Reshaping a minibinder for an Rrf2 family regulator

The target is a bacterial group III Rrf2 family transcriptional regulator.

Target sequence: MACSRFAVAIHLLTLATLAGADGTGRSGGAPTSARMAESVGTNPVVVRRLLGLLREAGLVTSRAGPGGGWRTTGPPEGTTLLDVYRAVTCDSVLPLADADAAGACPIGREVHRALDAVVAEAQAAMERGLAAVSLADILADVRAGCPGCEVGPVASTTRLAGEAP

Starting binder: GGGDDEELRRLRRWIREKFKNEEIQKAADALFEFFSEFQEIFKFLEKLAKGKKSGKFRKSIKEAKKDFMEAFYKALDKLEEAEKKIKNS

The predicted pose of the binder on its target:
Amino acid sequence: MACSRFAVAIHLLTLATLAGADGTGRSGGAPTSARMAESVGTNPVVVRRLLGLLREAGLVTSRAGPGGGWRTTGPPEGTTLLDVYRAVTCDSVLPLADADAAGACPIGREVHRALDAVVAEAQAAMERGLAAVSLADILADVRAGCPGCEVGPVASTTRLAGEAP
Amino acid sequence: GGGDDEELRRLRRWIREKFKNEEIQKAADALFEFFSEFQEIFKFLEKLAKGKKSGKFRKSIKEAKKDFMEAFYKALDKLEEAEKKIKNS
């Protein structure tokens, strides 16, 4: 559940970054949540909720009103995938840190004790992996994998083919 | 593809059969959900890394996944040790 939110959030940040980097300055420079939902292929309500979480974490900002949209707050080199994960992860998977020794049975206390350090190790390993990857790394991969990219939602605002015939 | 889904099903079945104590089984189920969530994250990261020639990005992900898997199996070993202690008490 949190994993799918995480992947969508990264996609949203990519869309917001590329649209802002175009520097069009026109109404097409900041994508709406509806346009992002189309690109990702998911429910606009979910997209708006995730954008709200990203905004609370300081990763995006919105412009209100007609023609408003979403933009990233800083350069992609300054945003790690760990920052994104923490912004959109709502649920603790393992409530072992909630060790109420006074209320826990002997079995519960033994389990919490046995797992505490090792689960922290697993979490730290995952966090190191996420921290090693920036949004800039993802954008470089997208551009390298598709240097002559076909027209898509991300690139649609840069198409000026209407001038020919 | 089907190998990853089959592996997850096998692991969940093994966990259910391995741990009999109710409290340890609950912890094992929570650990499995934790593992499954992060396995999906690593699958996503590996997919993103496939297009790059640079080894840095891919190497960092591979090392983190290795460390995560080692910690996950250590956690399962700790649960087994805890169950044995309860049985011997």
């Amino acid at each position: 559940m949190a994993c799918s939110r995480f992947a969508v959030a990264i996609h949203l940040l990519t869309l917001a970054t590329l649209a802002g980097a175009d520097g069009t300055g026109r109404s097409g420079g900041a994508p709406t949540s509806a346009r992002m939902a189309e690109s990702v292929g998911t429910n606009p309500v979910v997209v708006r909720r995730l954008l709200g979480l990203l905004r609370e974490a300081g990763l995006v900002t919105s412009r209100a009103g007609p023609g408003g949209g979403w933009r990233t707050t800083g350069p992609p080199e300054g945003t790690t995938l760990l920052d994104v994960y923490r912004a959109v992860t709502c649920d603790s998977v393992l409530p072992l840190a909630d060790a109420d020794a006074a209320g826990a049975c002997p079995i519960g206390r033994e389990v919490h004790r046995a797992l505490d350090a090792v689960v922290a190790e697993a979490q730290a390993a995952m966090e190191r992996g996420l921290a090693a990857v920036s949004l800039a790394d993802i954008l470089a991969d997208v551009r390298a994998g598709c240097p002559g990219c076909e027209v898509g939602p991300v690139a649609s605002t840069t198409r000026l083919a209407g001038e020919a015939p | 593809g089907g190998g990853d889904d089959e592996e997850l099903r096998r692991l969940r079945r093994w966990i259910r059969e391995k741990f009999k104590n109710e409290e340890i089984q609950k912890a094992a189920d929570a650990l499995f959900e934790f593992f499954s969530e992060f396995q999906e994250i690593f699958k996503f990261l590996e997919k993103l890394a496939k297009g790059k020639k640079s080894g840095k990005f891919r190497k960092s992900i591979k090392e983190a996944k290795k460390d995560f898997m080692e910690a996950f199996y250590k956690a399962l070993d700790k649960l087994e040790e805890a169950e044995k202690k309860i049985k011997n008490s």

Every structure and outcome here comes from prediction, and none has been confirmed by experiment.

1. What happens when the starting binder takes N21->L, F44->R and K74->R? The calculation sees little difference. In helix 2, F44 lies against the target's F6 and I10, whereas arginine meets A7 instead. In helix 3, R74 keeps the salt bridge to target E121 but lets go of V118. Loop position 21 stays off the target, and the starting design remains the incumbent.

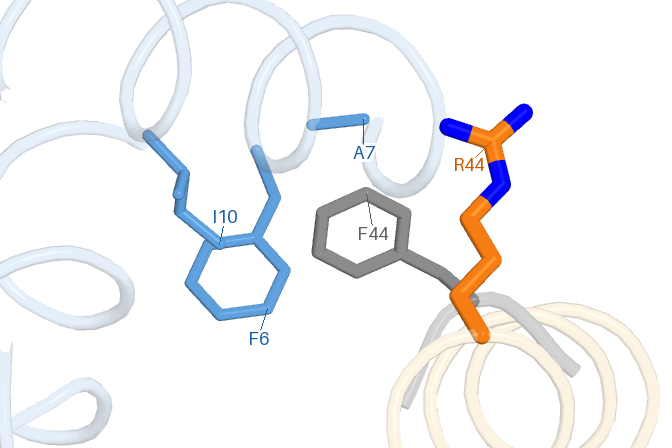
F44->R beside target F6, A7 and I10, with the old side chain gray, the new one orange and target residues blue. Dashes in these pictures mark polar contacts in a single prediction; the text follows the consensus of the predictions, so the two can differ.

2. How do F38->M, I41->F and L79->V fare together? The mutant underperforms in silico and is dropped. M38 keeps target M126 but loses Q123, while V79 still meets target L115. The bulkier F41 spreads across the target's C3, F6, Y85 and M126 but gives up L130. This mutant alone cannot assign the blame.

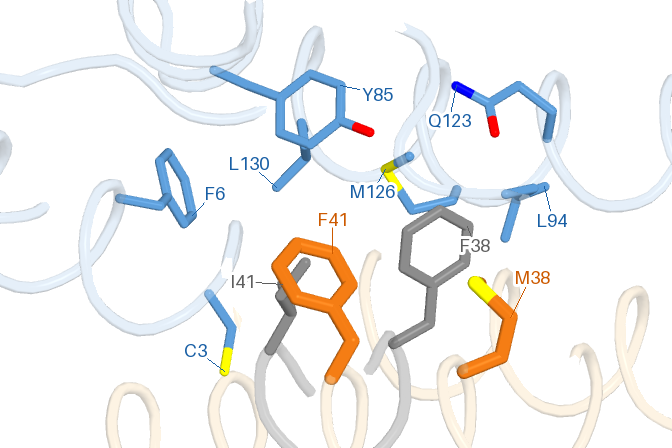
I41->F and F38->M among target residues including F6, Y85, M126 and L130.

3. What about Q25->R, G51->R and I86->V? The model rates this a tie, so the incumbent stays. At the end of helix 2, G51 only grazes target D141, while arginine reaches it and forms a salt bridge. V86 retains target I107, and position 25 makes no lasting contact. The new charge pair brings no net gain in this company.

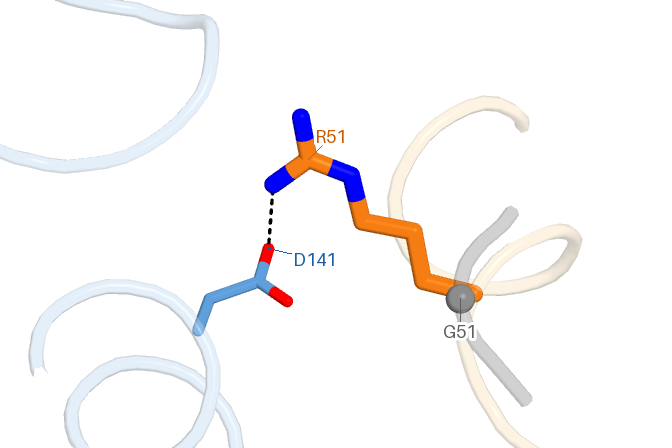
G51->R near target D141, with the old binder overlaid on the new pose.

4. Does E40->D matter? It is computed to be neutral and is not kept. The shorter side chain carries the same negative charge and still rests against target C3.

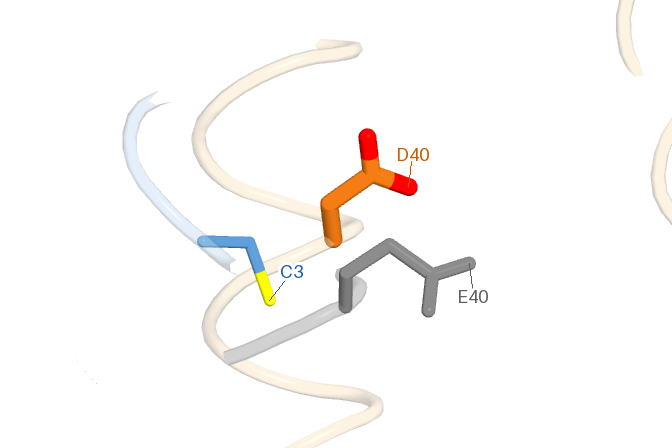
E40->D next to target C3.

5. What does A71->E do in helix 3? The prediction hardly moves, and the incumbent stands. Glutamate keeps alanine's contact with target A122 and adds E121, while binder K74 slips off target V118. The site appears to have room for a longer side chain, even an acidic one.

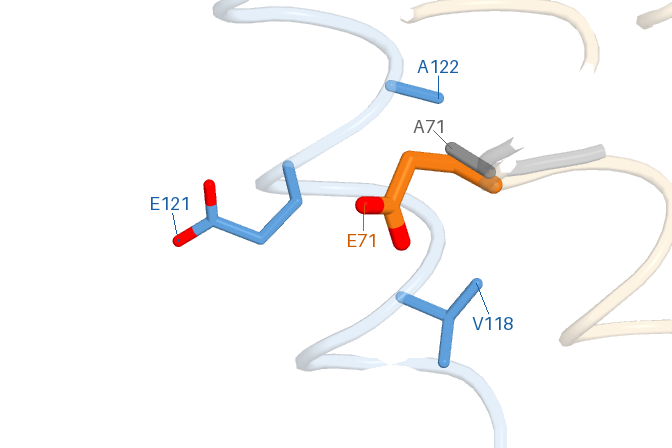
A71->E with target V118, E121 and A122.

6. How does F57->Q fare? It outperforms in silico and becomes the incumbent. The helix 3 phenylalanine leaned on the target's V133 and D137. Glutamine instead hydrogen-bonds to D137 and to the backbone of target A132, so an amide probably suits this polar spot better than a ring. Binder F44, L45 and L48 also pick up target I138, V133 and D141, respectively.

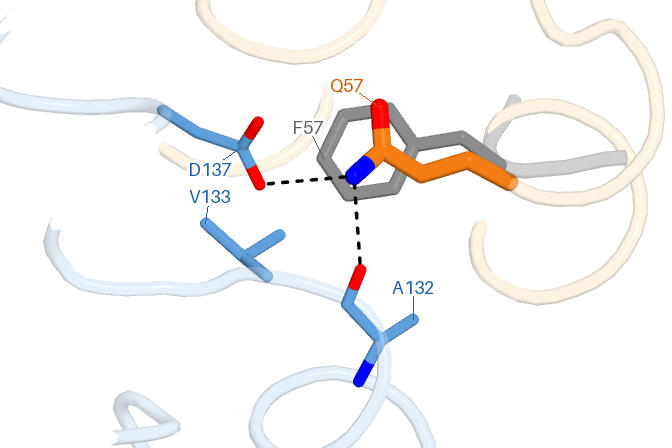
F57->Q with target A132, V133 and D137, the old binder overlaid on the new pose.

7. What comes of L31->I, Q39->F and K85->I? The mutant draws level with the incumbent in the calculation and is set aside. I31 holds target L94 and adds L115. Position 85 trades a faint touch on target E110 for contact with I107, and position 39 stays clear of the target. Extra hydrophobic contact evidently does not guarantee a gain.

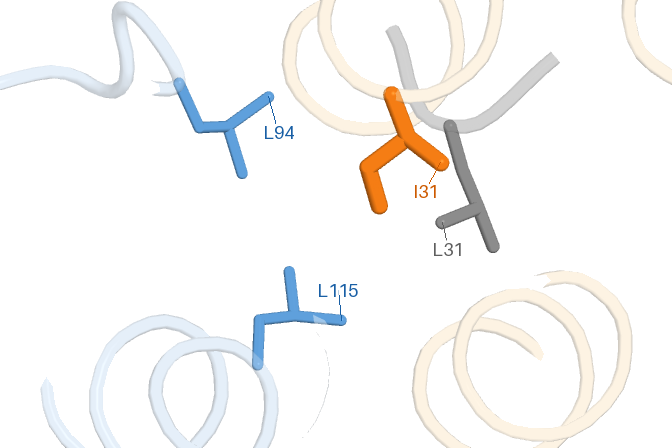
L31->I beside target L94 and L115.

8. And E23->K, L45->D and I86->A? This mutant is less likely to bind, by the model, and is discarded. L45 nestles against the target's G129, L130 and V133, but aspartate makes no stable contact. K23 moves from target I107 to C105, while A86 keeps I107. The pose shifts, and binder Q57 loses its hydrogen bonds. A charge facing a hydrophobic patch is a plausible cause, though the swaps are not separated.

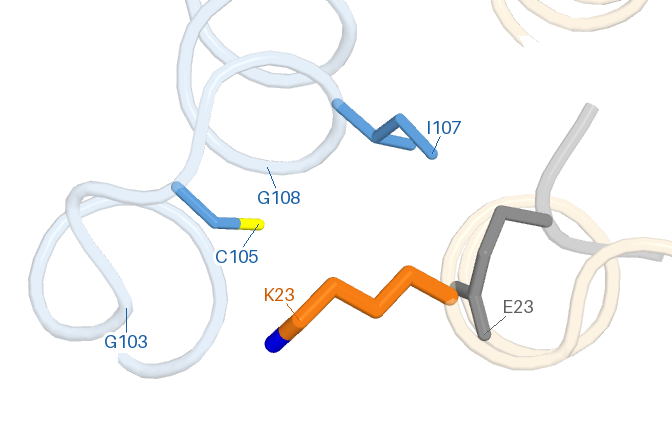
E23->K near target G103, C105, I107 and G108.

9. What follows from F38->A, K47->D and S89->Q? The calculation favors the mutant, and all three swaps join Q57 in the new incumbent. F38 touched the target's S92 and M126, and alanine keeps only M126. Binder F34 leaves target L94 for Q123 and M126, while binder E37 gains a hydrogen bond to target Y85. Removing the ring may let helix 2 settle differently. Positions 47 and 89 make no persistent contact, but their share of the credit is unknown.

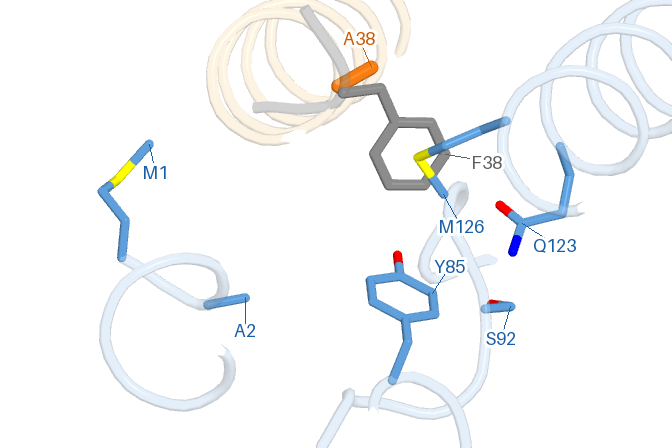
F38->A amid target residues including Y85, S92, Q123 and M126.

10. What is the effect of I24->E? It is computed to be unfavorable, so isoleucine stays. I24 only brushes the target's I107 and V111, and glutamate engages neither. Farther along helix 2, F34 loses target M126, and F44 loses L81 and I138. Even a light nonpolar contact may help seat the helix.

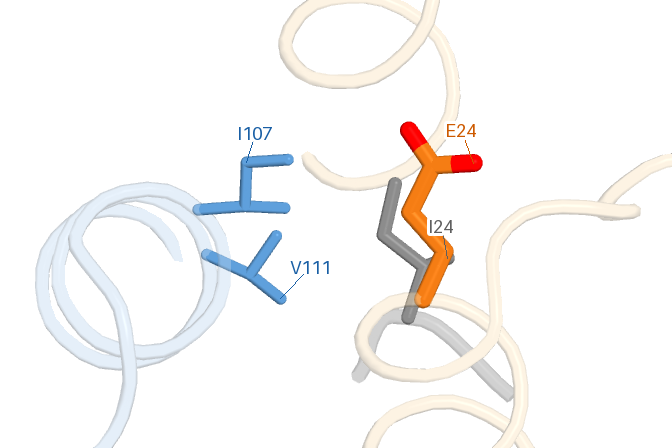
I24->E beside target I107 and V111.

11. How do L45->R, L48->K and F68->G turn out? The mutant underperforms badly in silico and is rejected. In the incumbent, L45 covers the target's G129, L130 and V133, L48 meets I138 and D141, and F68 meets A122. The model cannot place the mutant reliably, so its contacts are unknown. Charging both leucine sites and putting flexible glycine in helix 3 could each contribute.

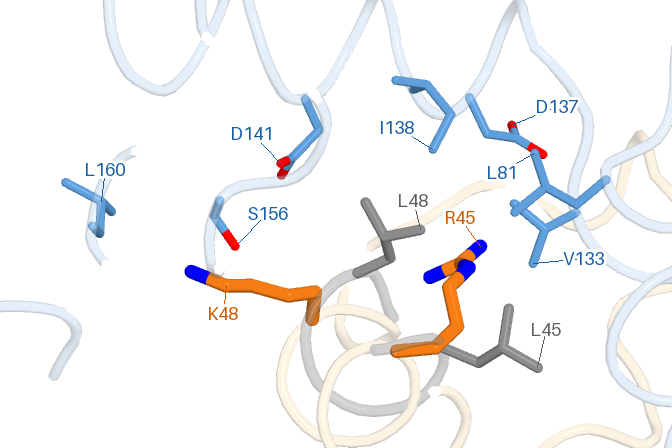
L45->R and L48->K near target residues including V133, I138 and D141, with the mutant overlaid on the earlier design's pose.

12. Does K78->L change anything? The computed outcome is much the same, and lysine stays. Leucine exchanges target V118 for A114 and L115, while binder E23 loses target C105. Lysine's long carbon stem may already supply enough nonpolar surface here.

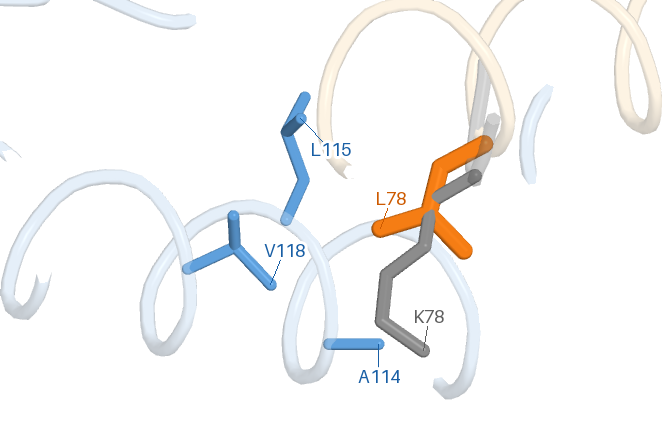
K78->L with target A114, L115 and V118.

13. What about combining G51->R, K59->R and A71->E? The calculation has no preference, and the incumbent carries on. R51 again forms a salt bridge with target D141, and position 59 stays off the target. E71 touches target E121 and A122, as alanine now does, but binder K74 loses its salt bridge to E121. Gain and loss may cancel.

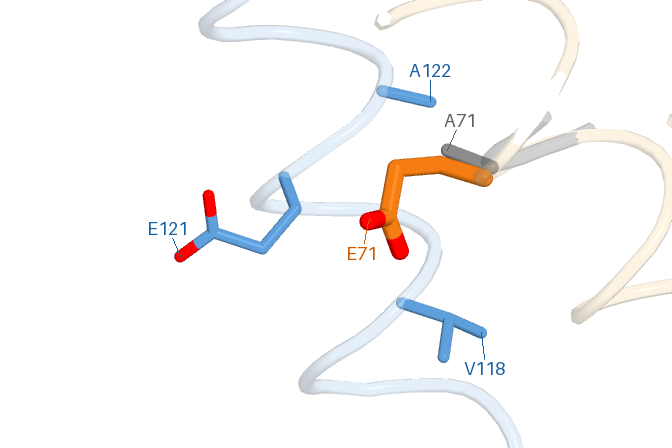
A71->E alongside target V118, E121 and A122.

14. How does I41->F do alone? The calculation disfavors it, and it is not adopted. Isoleucine sits against the target's F6, Y85 and L130. As in mutant 2, the ring gains C3 and M126 but misses L130, and here binder E37 also loses its hydrogen bond to target Y85. The site seems to fit a compact, branched side chain better.

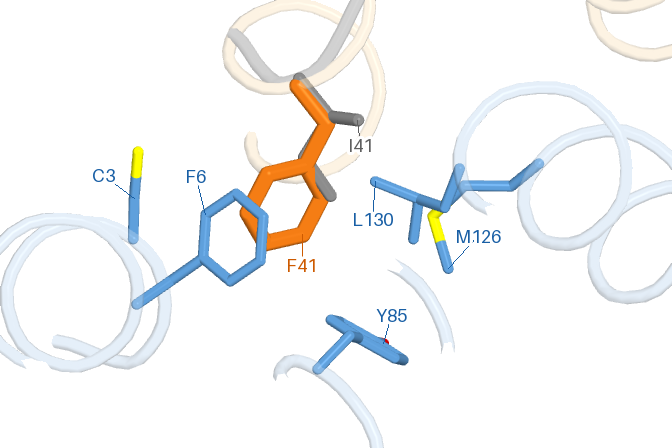
I41->F among target C3, F6, Y85, M126 and L130.

15. What does E81->L do? It makes no real difference in silico and is left out. Neither side chain at this helix 3 position stays in contact with the target, although binder K78 picks up target A114.

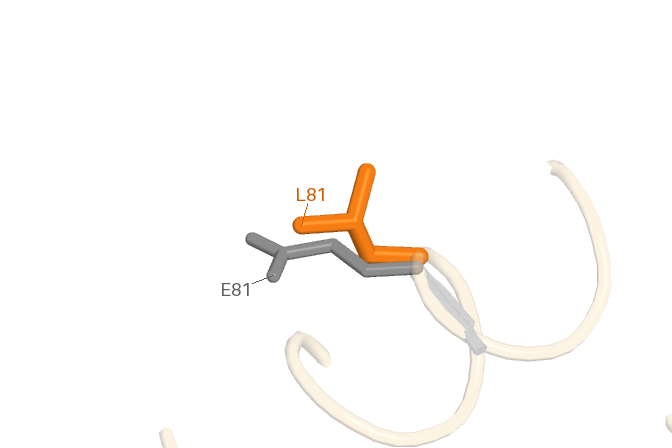
E81->L, with no target residue close enough to draw.

16. What happens with F68->V? The mutant is less likely to bind, by the model, so phenylalanine stays. Valine touches the target's A125 and M126 in place of A122. Meanwhile, binder F34 loses target Q123, F44 loses L81, and A64 loses R128. The large ring may help hold both helices in position.

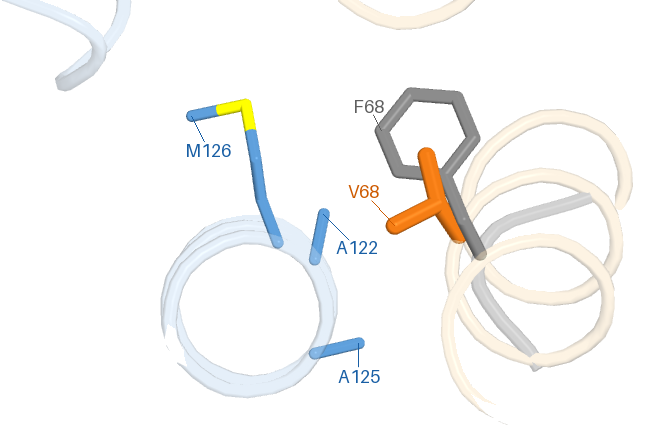
F68->V with target A122, A125 and M126.

The best design overall is mutant 9, which carries F38->A, K47->D, F57->Q and S89->Q. It far outperforms the starting binder in silico, and its interface is predicted with confidence.

Final binder: GGGDDEELRRLRRWIREKFKNEEIQKAADALFEFFSEAQEIFKFLEDLAKGKKSGKQRKSIKEAKKDFMEAFYKALDKLEEAEKKIKNQ

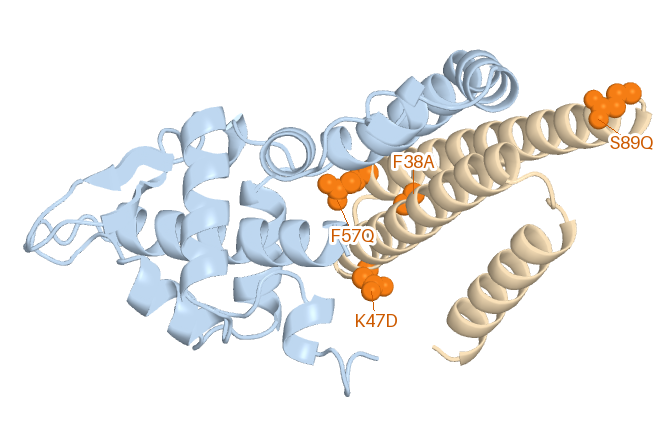
The final complex, with the target pale blue, the binder pale orange and side chains that differ from the start as orange spheres.

So what does this target want? The predictions favor a largely hydrophobic face on binder helix 2: F34 against target M126 and its neighbors, I41 against F6, Y85 and L130, L45 against L130 and V133, and L48 against I138. F44 lies on this face too, though a mutant carrying arginine there held level. Alanine at 38 is favored, at least alongside D47 and Q89. Helix 3 does best with a large ring at 68, against target A122.

Polar contacts complete the modelled interface. The clearest single gain is glutamine at 57, bonding to target A132 and D137. Binder E37 pairs with target Y85, D67 with R128, and K74 with E121.

The predictions argue against phenylalanine at 41, valine at 68 and glutamate at 24. Charges at 45 and 48 also look risky, though they were tried only with other swaps. An added salt bridge from 51, or more hydrophobic side chains at 78, 81 and 85, brought no computed benefit in the mutants tried.